# Side-chain swaps in an antibody Fv against sigma-70

The surface covered by this antibody Fv was a largely helical face of RNA polymerase subunit sigma-70 from Planctomycetaceae, where exposed hydrophobic side chains lay among polar and charged ones. None of these binders was made or assayed, so all structures and binding effects are computed predictions.

Target sequence: MHFSTDGVINMNNDDNQTTETASEEHVRLIAQAQRRIYAFIFSLVGHATDADDILQETNVVLWRKRETYEPGTNYLAWAFAIARLQVLSHRSEKARKGLKFDDNLLEKIAKVASTETEQYDRRSAALQNCLQKITATQRELIARRYQPDGTVISLAADIGKTSKAVSESLRRVREKLRLCIERTLAAEARL

Starting design: VH: EVQLVQSGAEVKKPGSSVKVSCKASGGTISGYAISWVRQAPGQGLEWMGGIVPMIDRINYAQKFQGRVTITADESTSTAYMELSSLRSEDTAVYYCARGTLNDFLGIDSWGQGTLVTVSS VL: NFMLTQPHSVSESPGKTVTISCTRSSGNIALNGVYWYQQRPGSAPTTVIYRNSKRPSGVPDRFSGSIDSSSNSASLTISGLKTEDEADYYCQSTDLIIGIAVFGGGTKLTVL

The predicted pose of the binder on its target:
């Protein structure tokens, strides 16, 4: 149904959000994730000023690249992948200025890559595979809803259906995708 | 089922530049690191540089700093490597390669290679 | 920067086991990830080991990777050698902070 772990879509019912754009939904995701993204960055860099700077840079990327986030995947894992890249970029800049880092910091960064960002990579690949298994009509419905200005109301008007019918169709498609992703990930884990 | 498809072989004169393209067919370069690796005839693999388009970060091997320019166009899922001031020693097969965010500069997919021949 | 040192060549008989070493000159090899690539003549490389010891889909389980932190080295082990394993093998490690990758010099594996 919905993914309620680590900031993955927590309400998951588009019929409650018929006037909200996909961009407005993404702002909510960013806001809801701020404390956890900060804690993640701080655990890597250990300095509040650095963590604040990296969080600001991360938020810019989260917004600017929001169309690369794949709905139905783990949002925090996607955000942590970006935040990790921003930590690496920040540390690379300090290294060019002659600052050294101990192996404990490098170990933390490497461990996070193997646990948190790997979950996102697997879910993203699973989603791409699962999108090929739904009909072209269903795929277009999802694609149009999640354009930056997409709303249930505007989509309903465009295809000559009620908002309730469109919301129900989106709910069924998202559930179909969720189940497909879970089965794909479970099968991959047994290999 | 992503394939990295590179532009065709090129013959260049010393002092000129070459620009090799690498298109991710059936996929994207967004959310990945793209590396450029070359191999001179009979020699080993040599990392030239890489780009992470998600955050617009580019890193070059020190040997190539100042002669290589790596870019990406996310809208076409294409990465580019341009090598300037070509010498005969730059004759090599040039590979693009992709790694996930988790792998960073580690490579899970390789392009087919592009032969660049530099001759007078 | 750091260097990765591999033996120039190794050889062994079909059905036997070979190990190819990869020693990192500075920095902790275990923390930066080690990757192994196989290259047959005239072909692009393919990845046989990623992140120290993991195999991509389609790579036989007779290929394995390991890390020895005390010697700051990695090893690629190929058991049950087949003539098709005859190739050049490259290790790769990274510096995650600076954002560079380095390849070893390569090892020519001959299966006699």
């Amino acid at each position: 149904m919905h993914f309620s772990t680590d900031g993955v879509i927590n309400m998951n019912n588009d019929d409650n959000q018929t006037t909200e754009t996909a961009s407005e939904e993404h702002v909510r995701l960013i806001a809801q994730a701020q404390r956890r993204i900060y804690a993640f960055i701080f655990s890597l860099v250990g300095h509040a000023t650095d963590a604040d700077d990296i969080l600001q840079e991360t938020n810019v990327v989260l917004w600017r690249k929001r169309e690369t986030y794949e709905p139905g995947t783990n949002y925090l894992a996607w955000a942590f992948a970006i935040a990790r890249l921003q930590v690496l970029s920040h540390r690379s800049e300090k290294a060019r200025k002659g600052l050294k880092f101990d192996d404990n910091l490098l170990e933390k960064i490497a461990k996070v890559a193997s646990t948190e960002t790997e979950q996102y990579d697997r879910r993203s690949a699973a989603l791409q595979n699962c999108l090929q298994k739904i009909t072209a009509t269903q795929r277009e419905l999802i694609a149009r809803r999640y354009q930056p200005d997409g709303t249930v109301i505007s989509l309903a008007a465009d295809i000559g259906k009620t908002s309730k019918a469109v919301s129900e169709s989106l709910r069924r498609v998202r559930e179909k995708l969720r189940l497909c992703i879970e089965r794909t990930l479970a099968a991959e884990a047994r290999l | 089922e992503v394939q990295l498809v590179q532009s065709g072989a090129e013959v260049k004169k010393p002092g000129s530049s070459v620009k090799v393209s690498c298109k991710a067919s059936g996929g994207t370069i967004s959310g990945y690191a793209i590396s450029w690796v070359r191999q001179a005839p009979g020699q080993g693999l040599e990392w030239m540089g890489g780009i992470v388009p998600m955050i617009d970060r580019i890193n070059y091997a020190q040997k190539f700093q100042g002669r290589v320019t790596i870019t990406a166009d996310e809208s076409t899922s294409t990465a580019y490597m341009e090598l300037s001031s070509l010498r005969s020693e730059d004759t090599a097969v040039y590979y693009c390669a992709r790694g996930t965010l988790n792998d960073f500069l580690g490579i899970d997919s390789w392009g087919q290679g592009t032969l660049v021949t530099v001759s007078s | 920067n750091f260097m990765l040192t591999q033996p120039h060549s190794v050889s062994e008989s079909p059905g036997k086991t070979v190990t190819i070493s990869c020693t990192r000159s500075s920095g902790n090899i275990a923390l930066n990830g080690v990757y192994w690539y196989q290259q047959r003549p005239g072909s692009a490389p393919t990845t046989v080991i990623y992140r120290n010891s993991k195999r991509p889909s389609g790579v036989p389980d007779r290929f394995s990777g390991s890390i020895d932190s005390s010697s700051n080295s990695a090893s690629l082990t190929i058991s049950g050698l087949k003539t098709e394993d005859e190739a050049d093998y490259y290790c790769q490690s990274t510096d995650l902070i600076i954002g560079i990758a380095v390849f070893g010099g390569g090892t020519k594996l001959t299966v006699l």

Numbering runs sequentially along each chain and follows no antibody scheme. Binder residues are marked heavy or light, and all others belong to the target.

At the start, heavy V52, M54 and I55 in CDR-H2 covered a patch that included target V61, I82 and L85, while heavy L101 and F104 reached L85 from CDR-H3. The light chain met the target around R91, L106 and E118.

## 1. Heavy N102A

Heavy N102A ranked worse than the starting design. This CDR-H3 asparagine had hydrogen-bonded to target T117 and the backbone of S114, and had rested against E118. Alanine has no side-chain donor or acceptor, which probably explains why the variant could not be placed reliably on the target.

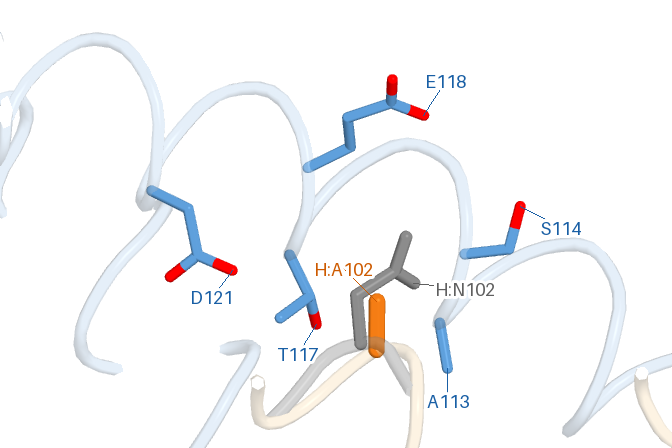
Heavy N102A is shown with the old side chain in gray, the new one in orange, and target residues including S114, T117 and E118 in blue. Only one of the repeated predictions is pictured each time, with dashes for its possible hydrogen bonds; the description keeps to bonds found in a majority of the models.

## 2. Heavy G31N

Heavy G31N was superior to the start by the score and became the best design so far. Glycine at this CDR-H1 position had made no lasting contact, whereas asparagine hydrogen-bonded to target W78 and the backbone of T68. The binder also shifted, bringing heavy S30 against T68 and light R51 against T117, while heavy V52 left L85 and heavy R57 loosened from S89. The new polar anchor apparently outweighed those losses.

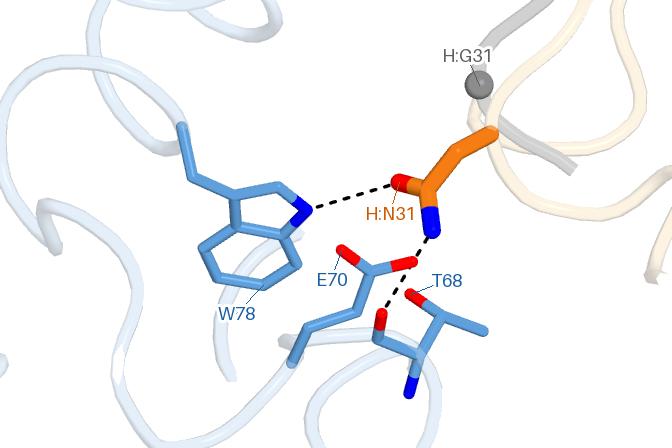
Heavy G31N is shown with target T68, E70 and W78.

## 3. Heavy M54D

Heavy M54D ranked far worse than the best design so far. The CDR-H2 methionine had lain among target V61, K65, W78 and I82, and with aspartate no dependable binding mode emerged. Burying a carboxylate in such mostly nonpolar surroundings was probably too costly, even with a lysine nearby.

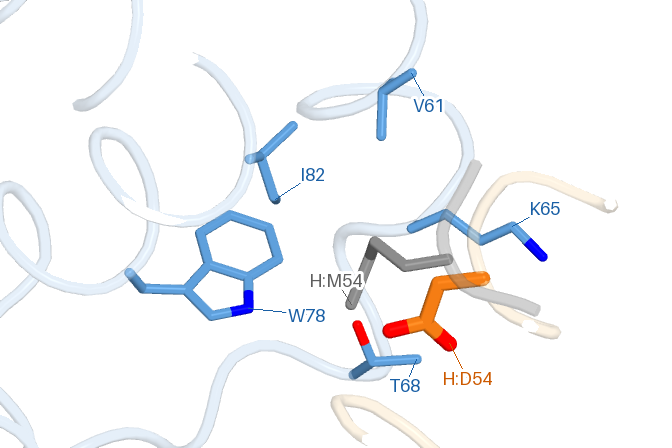
Heavy M54D is laid onto the earlier design's pose, beside target V61, K65, W78 and I82.

## 4. Heavy M54L

With heavy M54L, the ranking was essentially unchanged. Leucine still met target K65 and I82 but touched T68 in place of V61 and W78, and heavy N102 and light R51 lost their contacts with T117. The site thus seemed to need hydrophobic bulk more than methionine's exact shape. The swap was not carried forward.

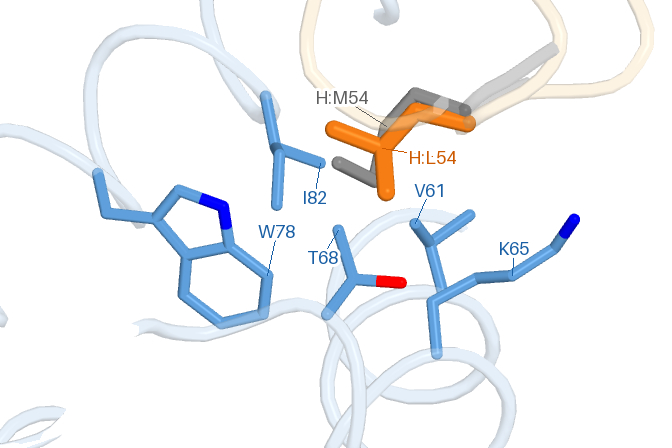
Heavy M54L appears among target V61, K65, T68, W78 and I82.

## 5. Light R51T

The light R51T variant was inferior by the score. In the best design so far, this CDR-L2 arginine lay against target T117 and formed a salt bridge with D121, but the short, neutral threonine found no steady partner. The binder moved, gaining contacts from heavy V52 and M54 to L85 while losing those of heavy S30 and N31 around T68 and W78. Arginine may therefore have helped to orient the whole Fv.

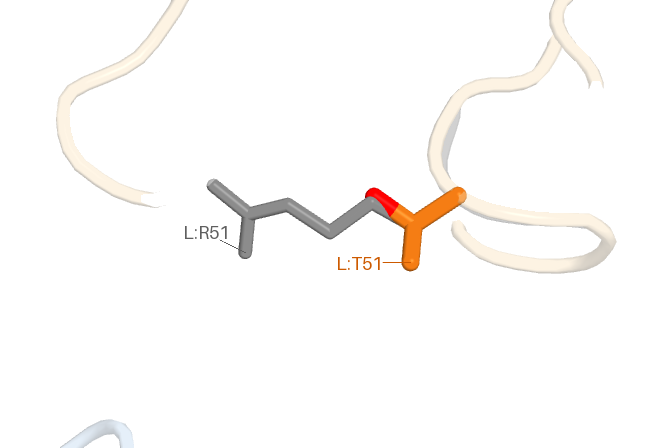
Light R51T is shown with the old binder laid onto the new pose and no target residue near enough to draw.

## 6. Heavy R57K

Heavy R57K ranked far worse. The CDR-H2 arginine had only grazed target L88, S89 and S92, yet with lysine the binder's placement became uncertain. Such slight contacts do not explain so large a drop. Since the positive charge was preserved, the reach or hydrogen-bonding geometry of the guanidinium group may have mattered.

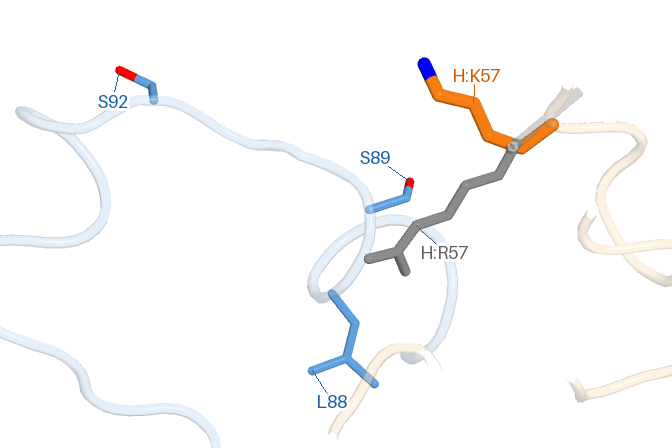
Heavy R57K is drawn beside target L88, S89 and S92.

## 7. Heavy I55P

By the score, heavy I55P was greatly inferior. Isoleucine in CDR-H2 had fitted against target V61, L85 and Q86, and the proline variant had no well-defined position on the target. Loss of that fit was a likely cause. Proline also restricts the backbone and removes its amide hydrogen, which could have distorted the loop.

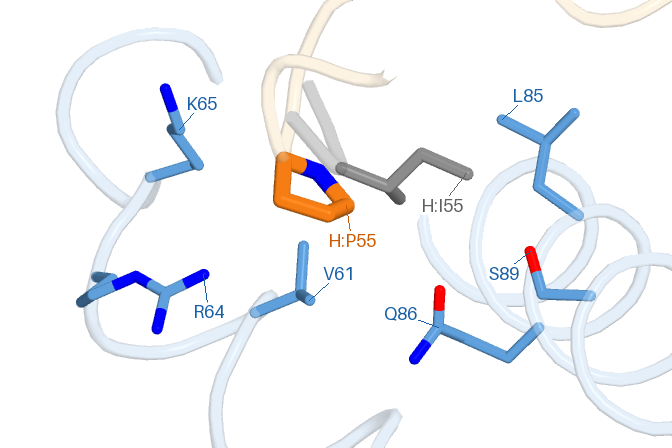
Heavy I55P is overlaid on the earlier design's pose, with target residues including V61, L85 and Q86.

## 8. Light N28H

Light N28H ranked far worse than the best design so far. This CDR-L1 asparagine had no persistent contact with the target, but the complex could not be modelled with confidence once histidine replaced it. The contacts offer no explanation, although a role in shaping the loop is possible.

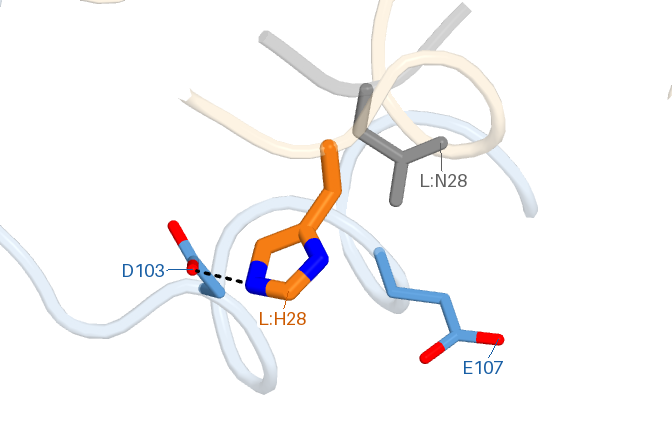
Light N28H is shown with target D103 and E107.

## 9. Heavy L101D

The heavy L101D swap ranked worse. Leucine in CDR-H3 had leaned on target L85, whereas aspartate made a backbone hydrogen bond to R84. The binder shifted, so that heavy V52 and M54 met L85 while heavy S30 and N31 lost their hold around T68 and W78. The new bond apparently did not repay the loss of the leucine's packing and the CDR-H1 anchor.

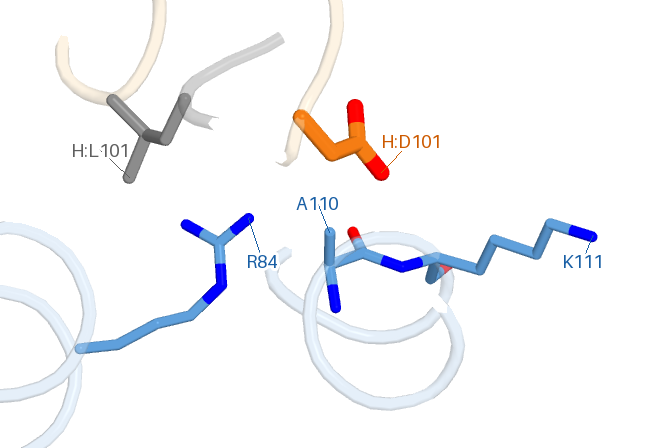
Heavy L101D is shown with target R84, A110 and K111, the old binder laid onto the new pose.

## 10. Heavy I55H

Heavy I55H proved far inferior by the score. The isoleucine's contacts with target V61, L85 and Q86 gave way to an unreliable model of the complex. Histidine's flat, polar ring was probably a poor match for a site that had accommodated a branched aliphatic side chain.

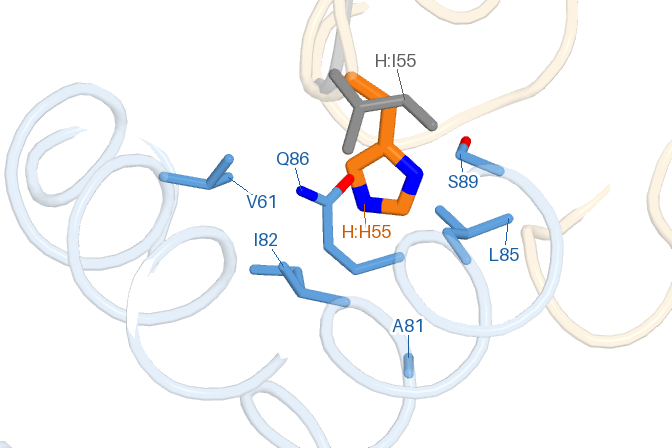
Heavy I55H is laid onto the earlier design's pose, near target V61, I82, L85 and Q86.

## 11. Light G33N

Light G33N ranked better, making heavy G31N + light G33N the best design so far. The CDR-L1 glycine had no regular partner on the target, and asparagine merely brushed S114. Elsewhere, heavy N102 gained a backbone hydrogen bond to R84, while light R51 lost its salt bridge with D121. The benefit may have come from a small adjustment of neighbouring loops more than from the asparagine's own contact.

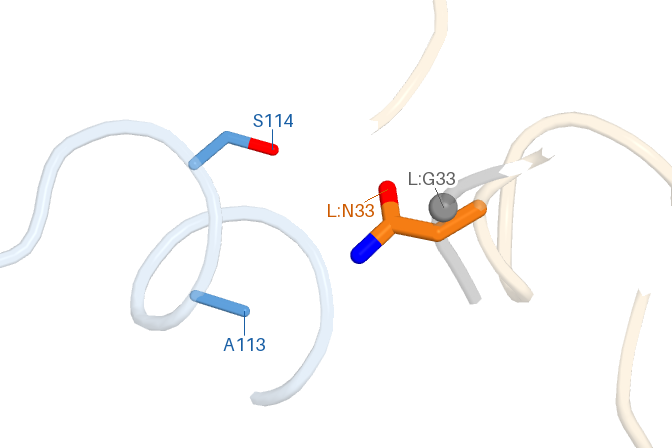
Light G33N appears beside target A113 and S114.

## 12. Light T94S

Against the new best design so far, light T94S ranked far worse. The CDR-L3 threonine had made no sustained target contact, yet removing its methyl group left the binding mode unresolved. The interface contacts do not account for this, though threonine may have supported the loop from within.

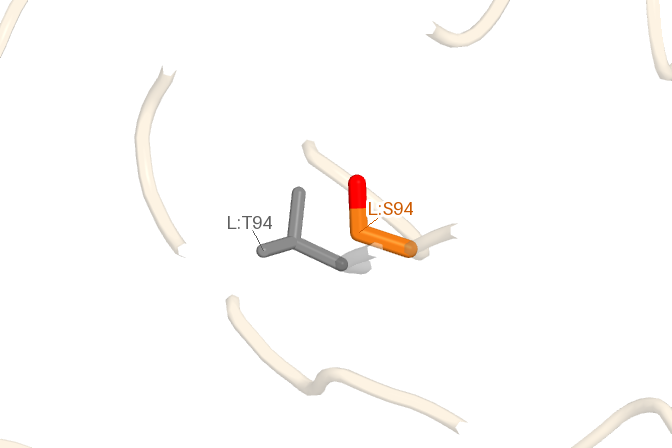
Light T94S is shown with no target residue close enough to draw.

## 13. Heavy R57Y

The score placed heavy R57Y far below the best design so far. In that design the arginine hydrogen-bonded to target S92, while the tyrosine variant yielded no trustworthy arrangement. Tyrosine can also donate a hydrogen bond, but from a rigid, uncharged ring. Together with the lysine result, this suggested a need for arginine's particular geometry.

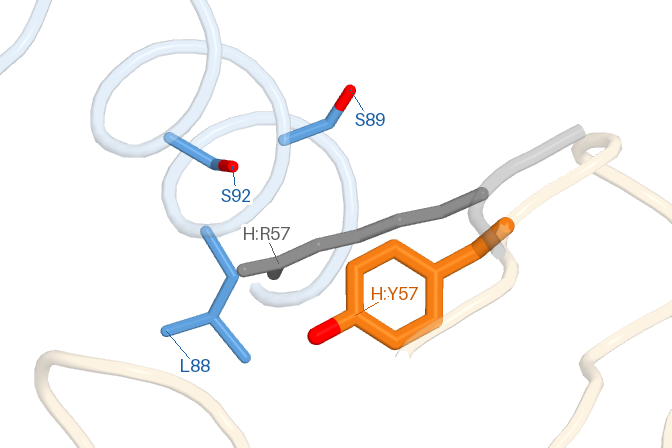
Heavy R57Y is drawn with target L88, S89 and S92.

## 14. Heavy I55L

Heavy I55L ranked far worse. Isoleucine had again been seated against target V61, L85 and Q86, and the leucine variant could not be positioned with any certainty. The two side chains are equal in size and similarly hydrophobic, but they branch at different carbons. With proline and histidine also disfavored, the site appeared to select for isoleucine's shape.

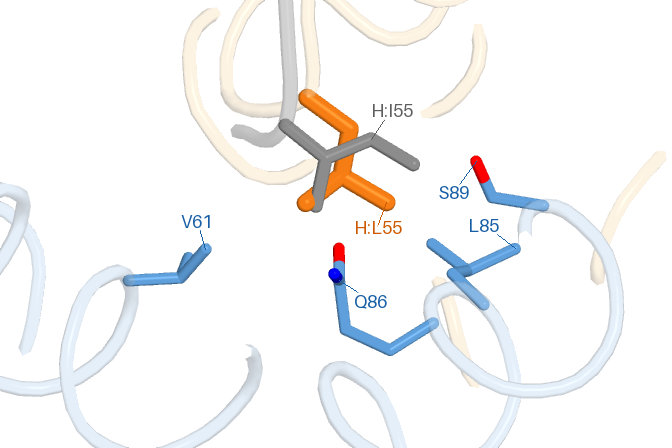
Heavy I55L is shown among target V61, L85, Q86 and S89.

## 15. Heavy I107F

Heavy I107F was superior by the score and was added to the best design so far. Neither isoleucine nor phenylalanine at this CDR-H3 position made steady contact with the target, so the contacts leave the gain unexplained. The larger ring may have improved packing within the antibody and steadied the loop.

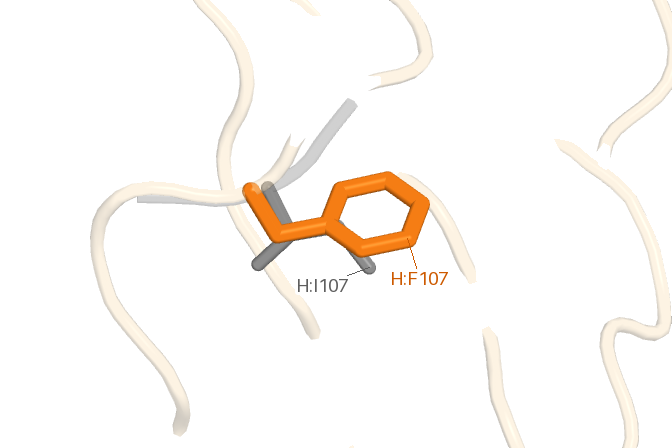
Heavy I107F is shown with no target residue within drawing distance.

## 16. Light L31E

Light L31E ranked far worse and was not kept. The CDR-L1 leucine had rested against target E107, whereas glutamate lost that contact and only skimmed K100. A negative charge was probably unwelcome beside the acidic E107, and the glancing approach to lysine seemed to offer little in return.

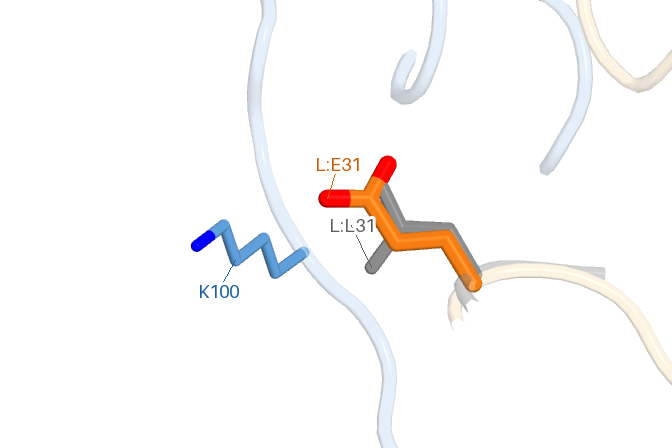
Light L31E is shown with target K100, the old binder laid onto the new pose.

## The final design

The best design overall was heavy G31N + light G33N + heavy I107F. It ranked far better than the start, and its interface was predicted with confidence.

Final sequence: VH: EVQLVQSGAEVKKPGSSVKVSCKASGGTISNYAISWVRQAPGQGLEWMGGIVPMIDRINYAQKFQGRVTITADESTSTAYMELSSLRSEDTAVYYCARGTLNDFLGFDSWGQGTLVTVSS VL: NFMLTQPHSVSESPGKTVTISCTRSSGNIALNNVYWYQQRPGSAPTTVIYRNSKRPSGVPDRFSGSIDSSSNSASLTISGLKTEDEADYYCQSTDLIIGIAVFGGGTKLTVL

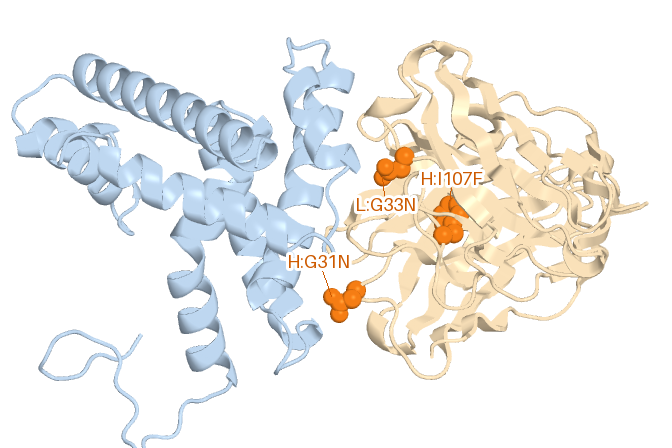
The whole final complex is shown with the target in pale blue, the binder in pale orange, and side chains that differ from the start as orange spheres.

## What this target wants from a binder

The predictions favored a hydrophobic core over target V61, A81, I82, L85 and L88, supplied by heavy V52, M54, I55, L101 and F104. Heavy position 54 accepted methionine or leucine, whereas heavy 55 preferred isoleucine to every alternative tried. Heavy V52 and F104 were never varied, so their roles rest on modelled contacts alone.

Around that core, the predictions favored specific polar groups: asparagine at heavy 31 for target T68 and W78, arginine at heavy 57 near S89 and S92, and asparagine at heavy 102. Arginine outranked threonine at light 51, although its salt bridge did not persist in the final design. Positions with little or no target contact also mattered, with light N28, N33 and T94 and heavy F107 preferred.

The swaps to avoid, on these predictions, were those that put an acidic group in place of a hydrophobic contact, at heavy 54, heavy 101 or light 31. Chemical similarity was no guarantee either, since heavy I55L, heavy R57K and light T94S each ranked far worse than the design from which it was made.